# Side-chain substitutions in a minibinder against a UrcA family protein

The target was a UrcA family protein from Robiginitomaculum sp.

Target sequence: MRHLLAVFGILAMGTPAMADGSNSKCVRTYELRDFQSLDDYHVLITGRTLSEMYLVTMRRSCRDIDFSSRLITTFANRRVCPPFIEHIQSEDDLCAVKWIQEVSSRDEAKALASEDMKARATAKAEKKARKHKTDDDS

Starting minibinder sequence: QYKIEYLEDDNGIVYHIITYRKKNGDTITYIFYRYYDKDKKKYYDALEIYINGKLEEKEIDEAKQ

Every structure and binding outcome described here was predicted by computation, not measured.

1. The first variant combined Y2N and K22H. In the starting design, the binder's loop residue Y2 lay against target Q89 and L94, while K22, on strand 2, grazed target D92 and D93. In the prediction, the pair seemed to diminish affinity sharply. No reliable binding arrangement emerged, so the damage could not be traced to either substitution. The starting sequence remained the working design.

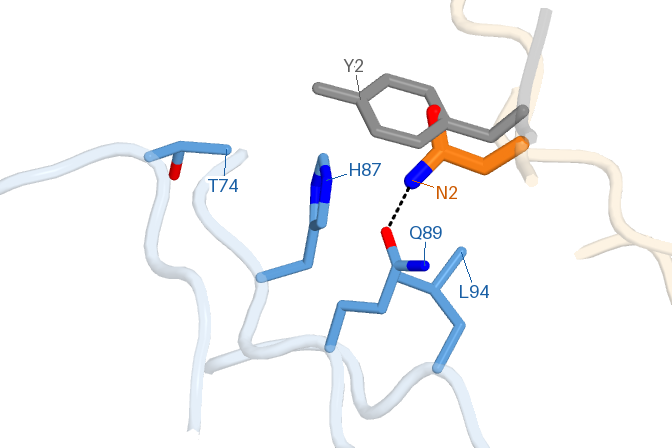
Y2N near target T74, H87, Q89 and L94, with the old side chain in gray, the new one in orange and target residues in blue. Each close-up shows one of several predicted models, with close polar atoms joined by dashes; only those that persist from model to model count as bonds in the text.

2. Next came I4T, H16E and F32Y. Binder I4, on strand 1, had no lasting target contact, H16 on strand 2 touched target I85, and F32 on strand 3 rested on target R59. The predicted effect on binding was favorable, and this became the working design. The binder shifted, and Y32 settled against target I85 and H87, hydrogen-bonding to the histidine. T4 stayed off the target, and E16 only brushed target L11 and A12. The added hydroxyl of Y32 offered a plausible explanation, although it was not tested separately.

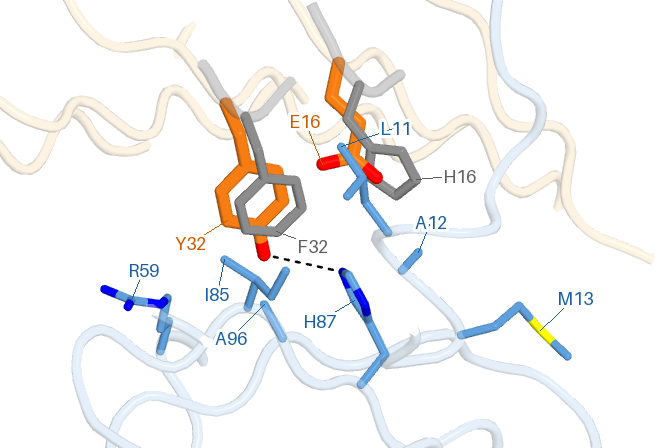
F32Y and H16E with target L11, A12, R59, I85 and H87.

3. K22H was then made singly, at a binder lysine that now leaned on target D93. Taken on its own, it appeared to disfavor predicted binding strongly, and it was dropped. The binder could no longer be placed with confidence. A flexible, positive lysine may have suited this acidic loop better than a shorter, mostly neutral histidine, though so modest a contact hardly explained the size of the effect.

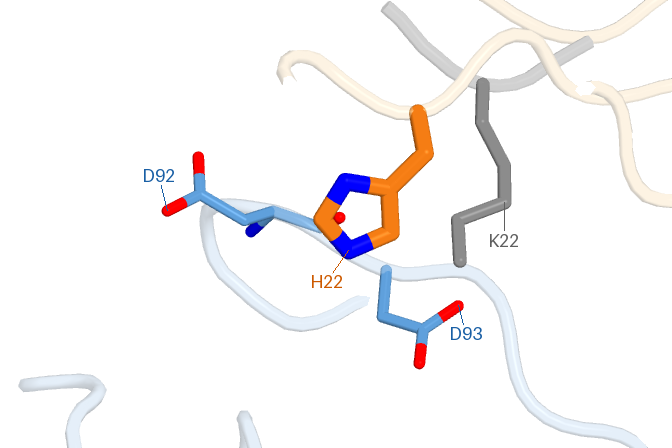
K22H beside target D92 and D93.

4. This variant carried E8L, I28Q and E59Y. Binder E8, on strand 1, had no regular partner, I28 on strand 3 lay against target R60, and E59 on strand 5 formed a salt bridge with target R59. With all three present, the binder's hold was expected to loosen greatly, and none was kept. The complex was too uncertain to show new contacts. Losing the charge pair or the nonpolar contact with the arginine could each have contributed.

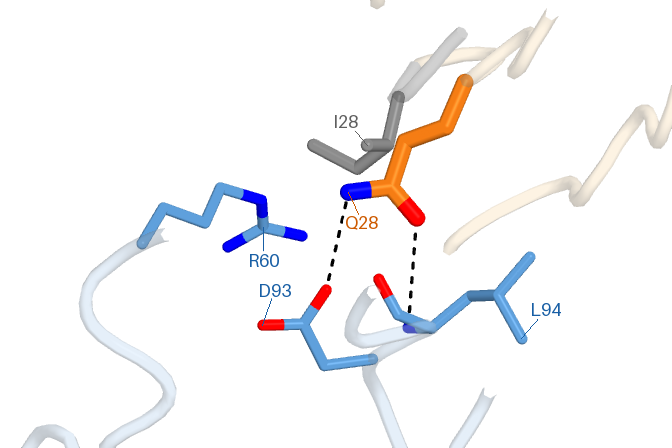
I28Q with target R60, D93 and L94.

5. Y2S replaced the binder tyrosine that rested on target Q89 and L94. For this variant, the predicted affinity held about steady, and the working design kept Y2. The binder moved, and the small serine only skimmed target L94. Since much of the contact vanished at no clear cost, the aromatic ring was probably dispensable here.

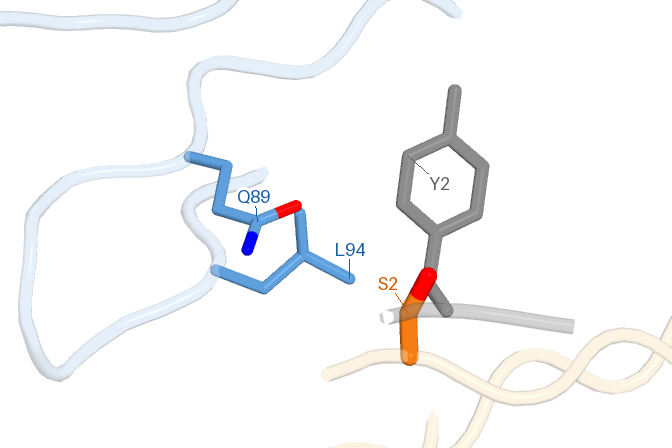
Y2S near target Q89 and L94.

6. K23F, Y30Q and E59D were introduced together. The binder's loop residue K23 touched target D92 and hydrogen-bonded to it through the backbone, and binder E59 paired with target R59. Y30, on strand 3, covered target H87, L94, C95 and A96, with hydrogen bonds to R60 and the backbone of L94 and A96. The variant was predicted to bind far less strongly than the working design and was discarded. No dependable complex was obtained. Removing the broad ring of Y30 was a likely cause, but the lost lysine and the shortened acid could also have mattered.

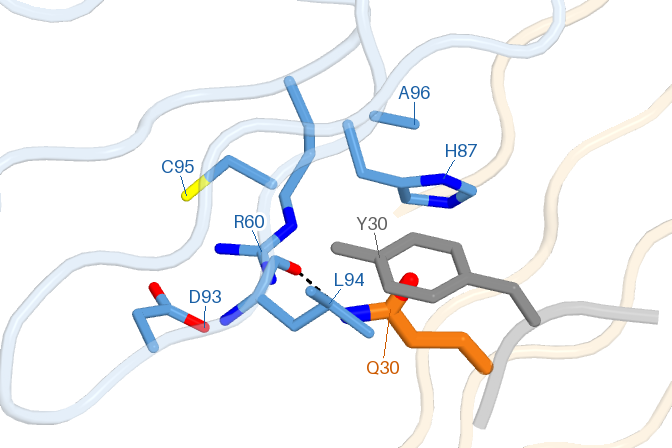
Y30Q with target R60, H87, L94, C95 and A96.

7. Y20N altered strand 2 of the binder, where the tyrosine lay along target D92, D93 and L94 and hydrogen-bonded to the backbone of D93. The substitution seemed to reduce computed affinity severely, so Y20 stayed. The prediction did not settle on a binding mode. Asparagine can form hydrogen bonds, but it probably lacked the reach and flat surface needed to cover this stretch.

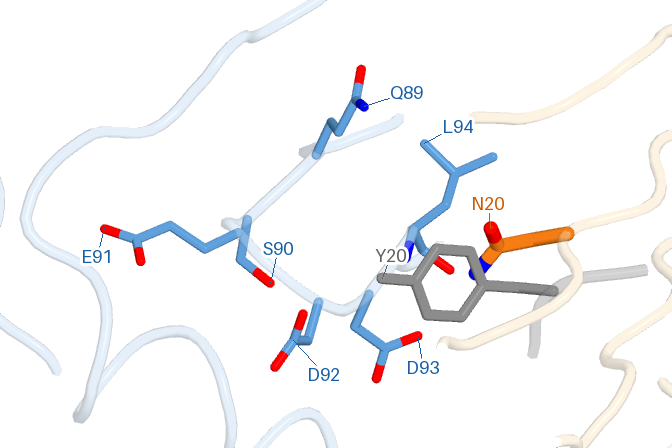
Y20N beside the target stretch from Q89 to L94.

8. The next set was I28P, Y32L and L47I. Binder I28 touched target R60, Y32 met target I85 and hydrogen-bonded to H87, and L47 on strand 4 rested on target R59. The modelled effect was strongly unfavorable, and the set was rejected. The binder's position became uncertain. Proline lacks the backbone NH used in strand pairing and may have disturbed the sheet, while leucine could not reproduce the ring or hydroxyl of Y32. These effects were not separated.

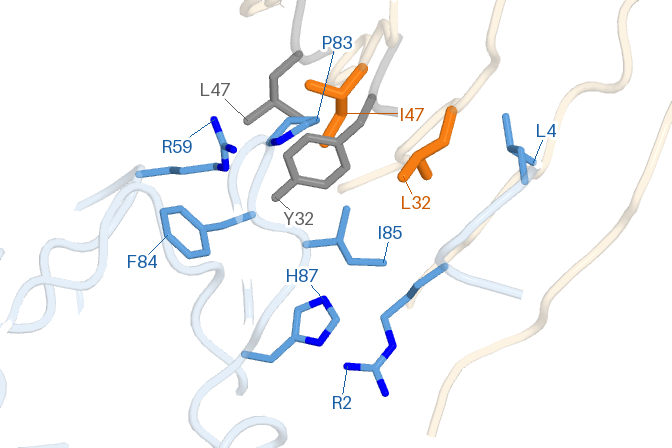
Y32L and L47I with target R59, P83, F84, I85 and H87.

9. Y30K changed only the binder tyrosine that spanned target H87 and L94 to A96 and hydrogen-bonded to R60. By itself, it appeared highly detrimental to predicted binding and was not retained. No credible docking remained. This isolated position 30 as sensitive: a narrow lysine probably covered the largely nonpolar patch poorly, and it would have brought positive charge close to target R60.

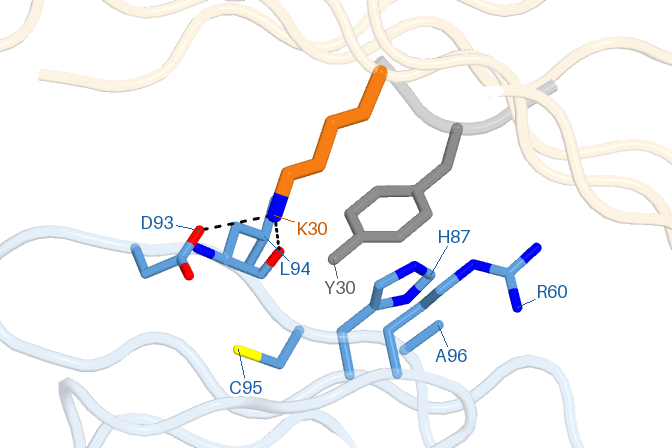
Y30K with target R60, H87, L94, C95 and A96.

10. E5Q, Y6F and E8F all fell on the binder's first strand. E5 and Y6 had glancing contacts near the target's N terminus, including H3 and L5, while E8 had nothing persistent. Once these were substituted, the binder's grip was predicted to slacken considerably, and the working design stood. None of the new residues engaged the target consistently. In the shifted complex, binder I18 met target H87 and binder I49 met target R60, while binder Y2 left target Q89. These small exchanges did not explain the large decline.

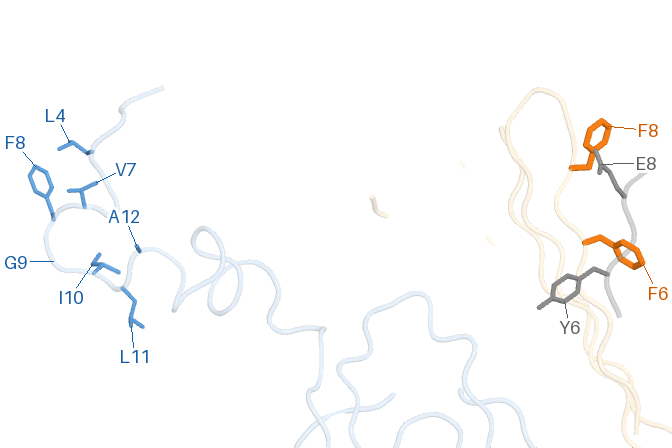
Y6F and E8F with target L4 and the stretch from V7 to A12.

11. Y20E was paired with L47F. Binder Y20 lined target D92 to L94, and binder L47 contacted target R59. The computed affinity of this variant declined steeply, and it was set aside. No trustworthy structure of the complex resulted. Glutamate would have removed the ring and placed negative charge beside two target aspartates, making Y20E the likelier culprit. The pairing left the effect of L47F unknown.

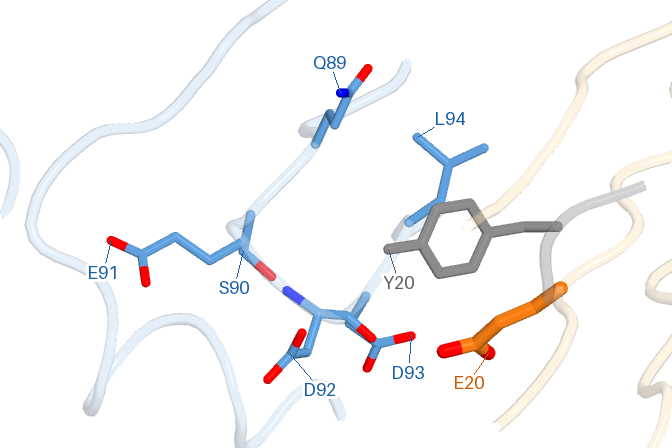
Y20E beside target Q89 to L94, including D92 and D93.

12. L7F and E16K changed two marginal binder residues: L7 on strand 1 brushed target H3, and E16 brushed target L11 and A12. Binding was modelled as much weaker than for the working design, which was retained. F7 found no stable partner, and K16 only grazed target I85. As the binder shifted, its Y20 traded the hydrogen bond to the target's D93 backbone for bonds to D93 itself and the L94 backbone. The charge reversal may have altered how the binder sat, but the contacts gave no clear cause.

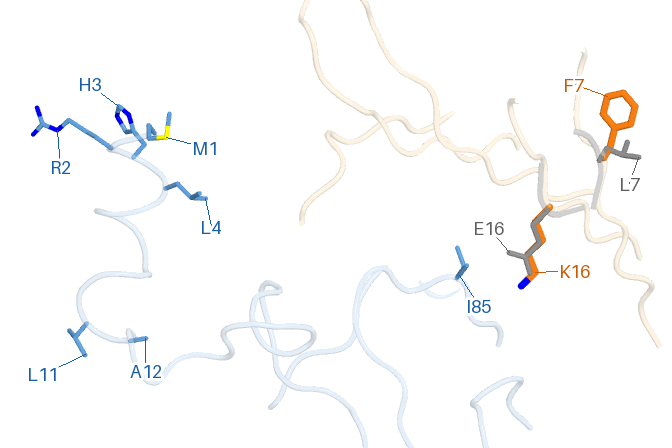
E16K and L7F with target H3, L4, L11, A12 and I85.

13. Y2P returned to the binder loop position that touched target Q89 and L94. The substitution seemed to enhance predicted affinity and joined the working design. The binder adjusted its position, with proline meeting both of the same target residues. Its compact ring may have preserved the contact that serine largely gave up, while also restraining the backbone near the binder's N terminus.

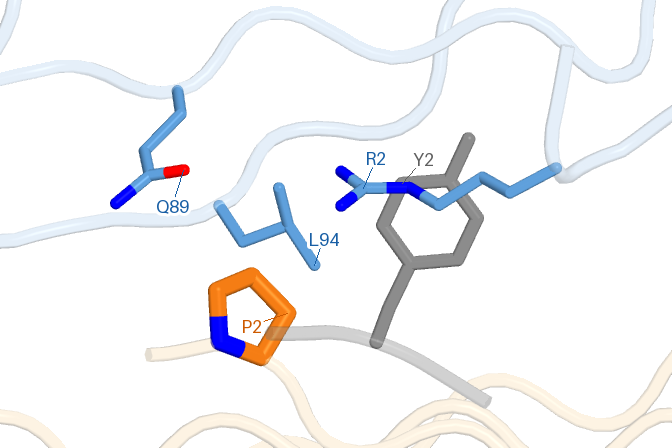
Y2P with target R2, Q89 and L94.

14. This variant combined Y20F, L47F and E57F. Binder Y20 lay along target D92 to L94 and bonded to the D93 backbone, L47 touched target R59, and E57 on strand 5 had no sustained contact. The predicted effect was unfavorable, and the variant was not adopted. In a shifted complex, F20 covered target Q89 and D92 to L94 without the hydrogen bond, F47 reached target R59 and A96, and F57 skimmed R59. Binder E59 gained a salt bridge to target K98, but binder K22 lost one to target D93, and binder I28 left target R60. The missing hydroxyl at position 20 was a plausible, unproven cause.

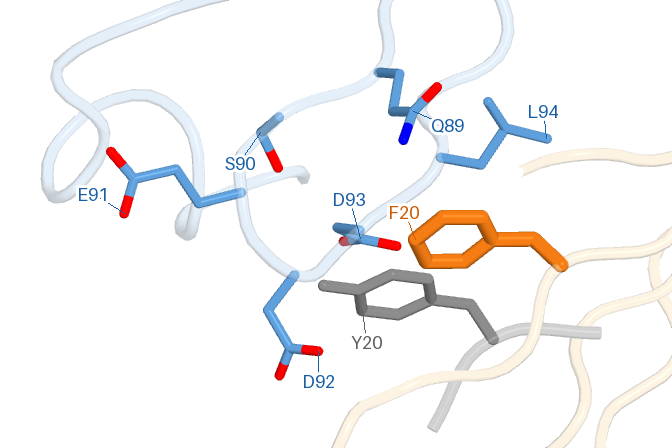
Y20F beside target Q89, D92, D93 and L94.

15. L47F was next combined with I49E. Both original residues sat on the binder's fourth strand and touched target R59. Together, the substitutions appeared to favor binding in the model, and both were carried forward. F47 contacted target R59 and A96, while E49 formed a salt bridge with target R60. The binder shifted so that its E59 and D61 paired with target K98 and its I18 met target H87, although its K22 lost the bridge to target D93. Better charge matching on this basic surface probably helped. L47F had also appeared in two poorer variants, a reminder that a combination's outcome need not apply to each member.

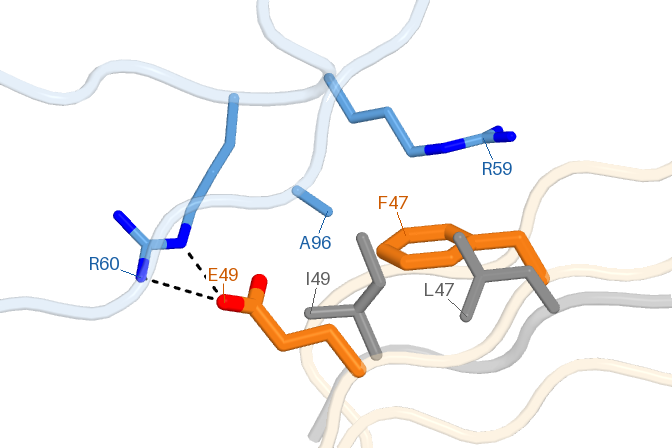
L47F and I49E with target R59, R60 and A96.

16. Y30F, R34K and E57F followed. Binder Y30 covered target H87 and L94 to A96, hydrogen-bonding to R60 and the L94 backbone. R34, also on strand 3, grazed target P83, and E57 still lacked a steady partner. With these substitutions, the binder's hold was expected to tighten, and the variant became the working design. F30 covered the same patch without the hydrogen bonds, K34 made no lasting contact, and F57 lay against target R59 and R60. Binder Y20 gained a hydrogen bond to target Q89, while binder K23 lost its backbone bond to target D92. The ring at position 30 apparently mattered more than its hydroxyl. F57 may have helped because aromatic faces stack well against arginine, though its share was not isolated.

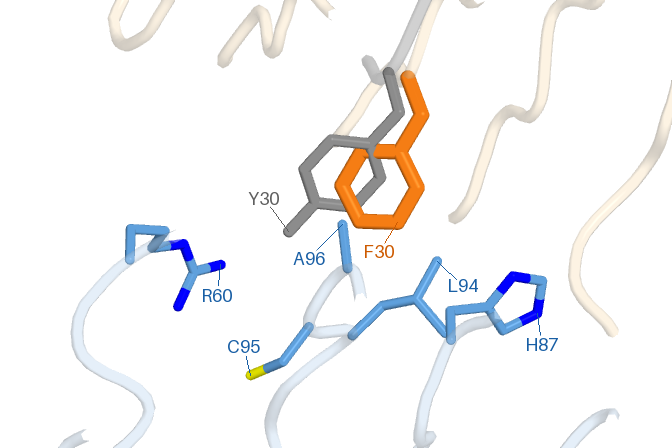
Y30F with target R60, H87, L94, C95 and A96.

17. I18R, K22Q and E59I were made together. Binder I18, on strand 2, rested on target H87, K22 lightly touched target D92 and D93, and E59 formed salt bridges with target R59 and K98. For this variant, predicted affinity fell sharply, and the working design was unchanged. After a shift, R18 hydrogen-bonded to target H87 and the I85 backbone, and Q22 bonded to the target's D92 backbone. However, I59 merely brushed target R59, binder D61 lost its bridge to target K98, and binder Y20 lost its bond to target Q89. The new hydrogen bonds probably could not make up for the lost charge pairs.

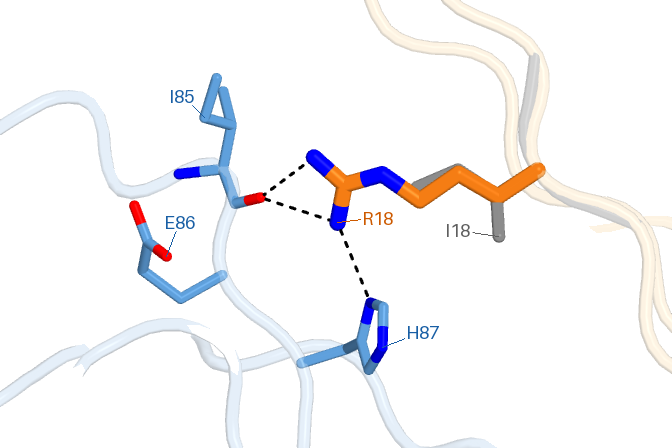
I18R with target I85, E86 and H87, shown with the old binder superimposed on the new pose.

The best design overall was variant 16, carrying Y2P, I4T, H16E, Y30F, F32Y, R34K, L47F, I49E and E57F. It was predicted to bind far better than the starting design, with a confidently modelled interface.

Final minibinder sequence: QPKTEYLEDDNGIVYEIITYRKKNGDTITFIYYKYYDKDKKKYYDAFEEYINGKLEFKEIDEAKQ

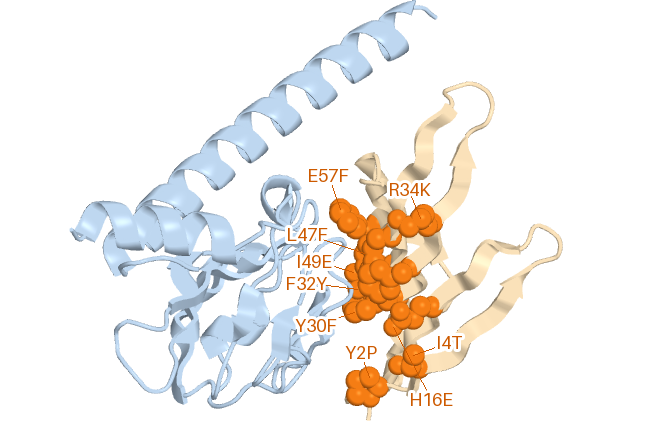
The final complex, with the target in pale blue, the binder in pale orange and side chains that differ from the start as orange spheres.

For this target, the predictions favored an aromatic cover over H87 and L94 to A96. Binder position 30 accepted phenylalanine or tyrosine, and position 20 did best with tyrosine, which finally lay on target Q89 and L94 and hydrogen-bonded to Q89. Around these, binder P2 met target L94, I18 met target H87, Y32 met target I85 and D45 met target P83.

The predictions also favored rings and acids facing the target's basic residues. Binder F47 and F57 lay against target R59, binder E49 paired with target R60, binder E59 with target R59 and K98, and binder D61 with K98. Across the interface, binder K23 paired with target D92. Many of these choices were tested only in combination, and some never varied.

The clearest changes to avoid were asparagine at binder position 20, lysine at 30 and histidine at 22, each strongly disfavored on its own. Variants that replaced binder E59 or I28, or added phenylalanine to the first strand, also fared poorly in the predictions, although always alongside other substitutions.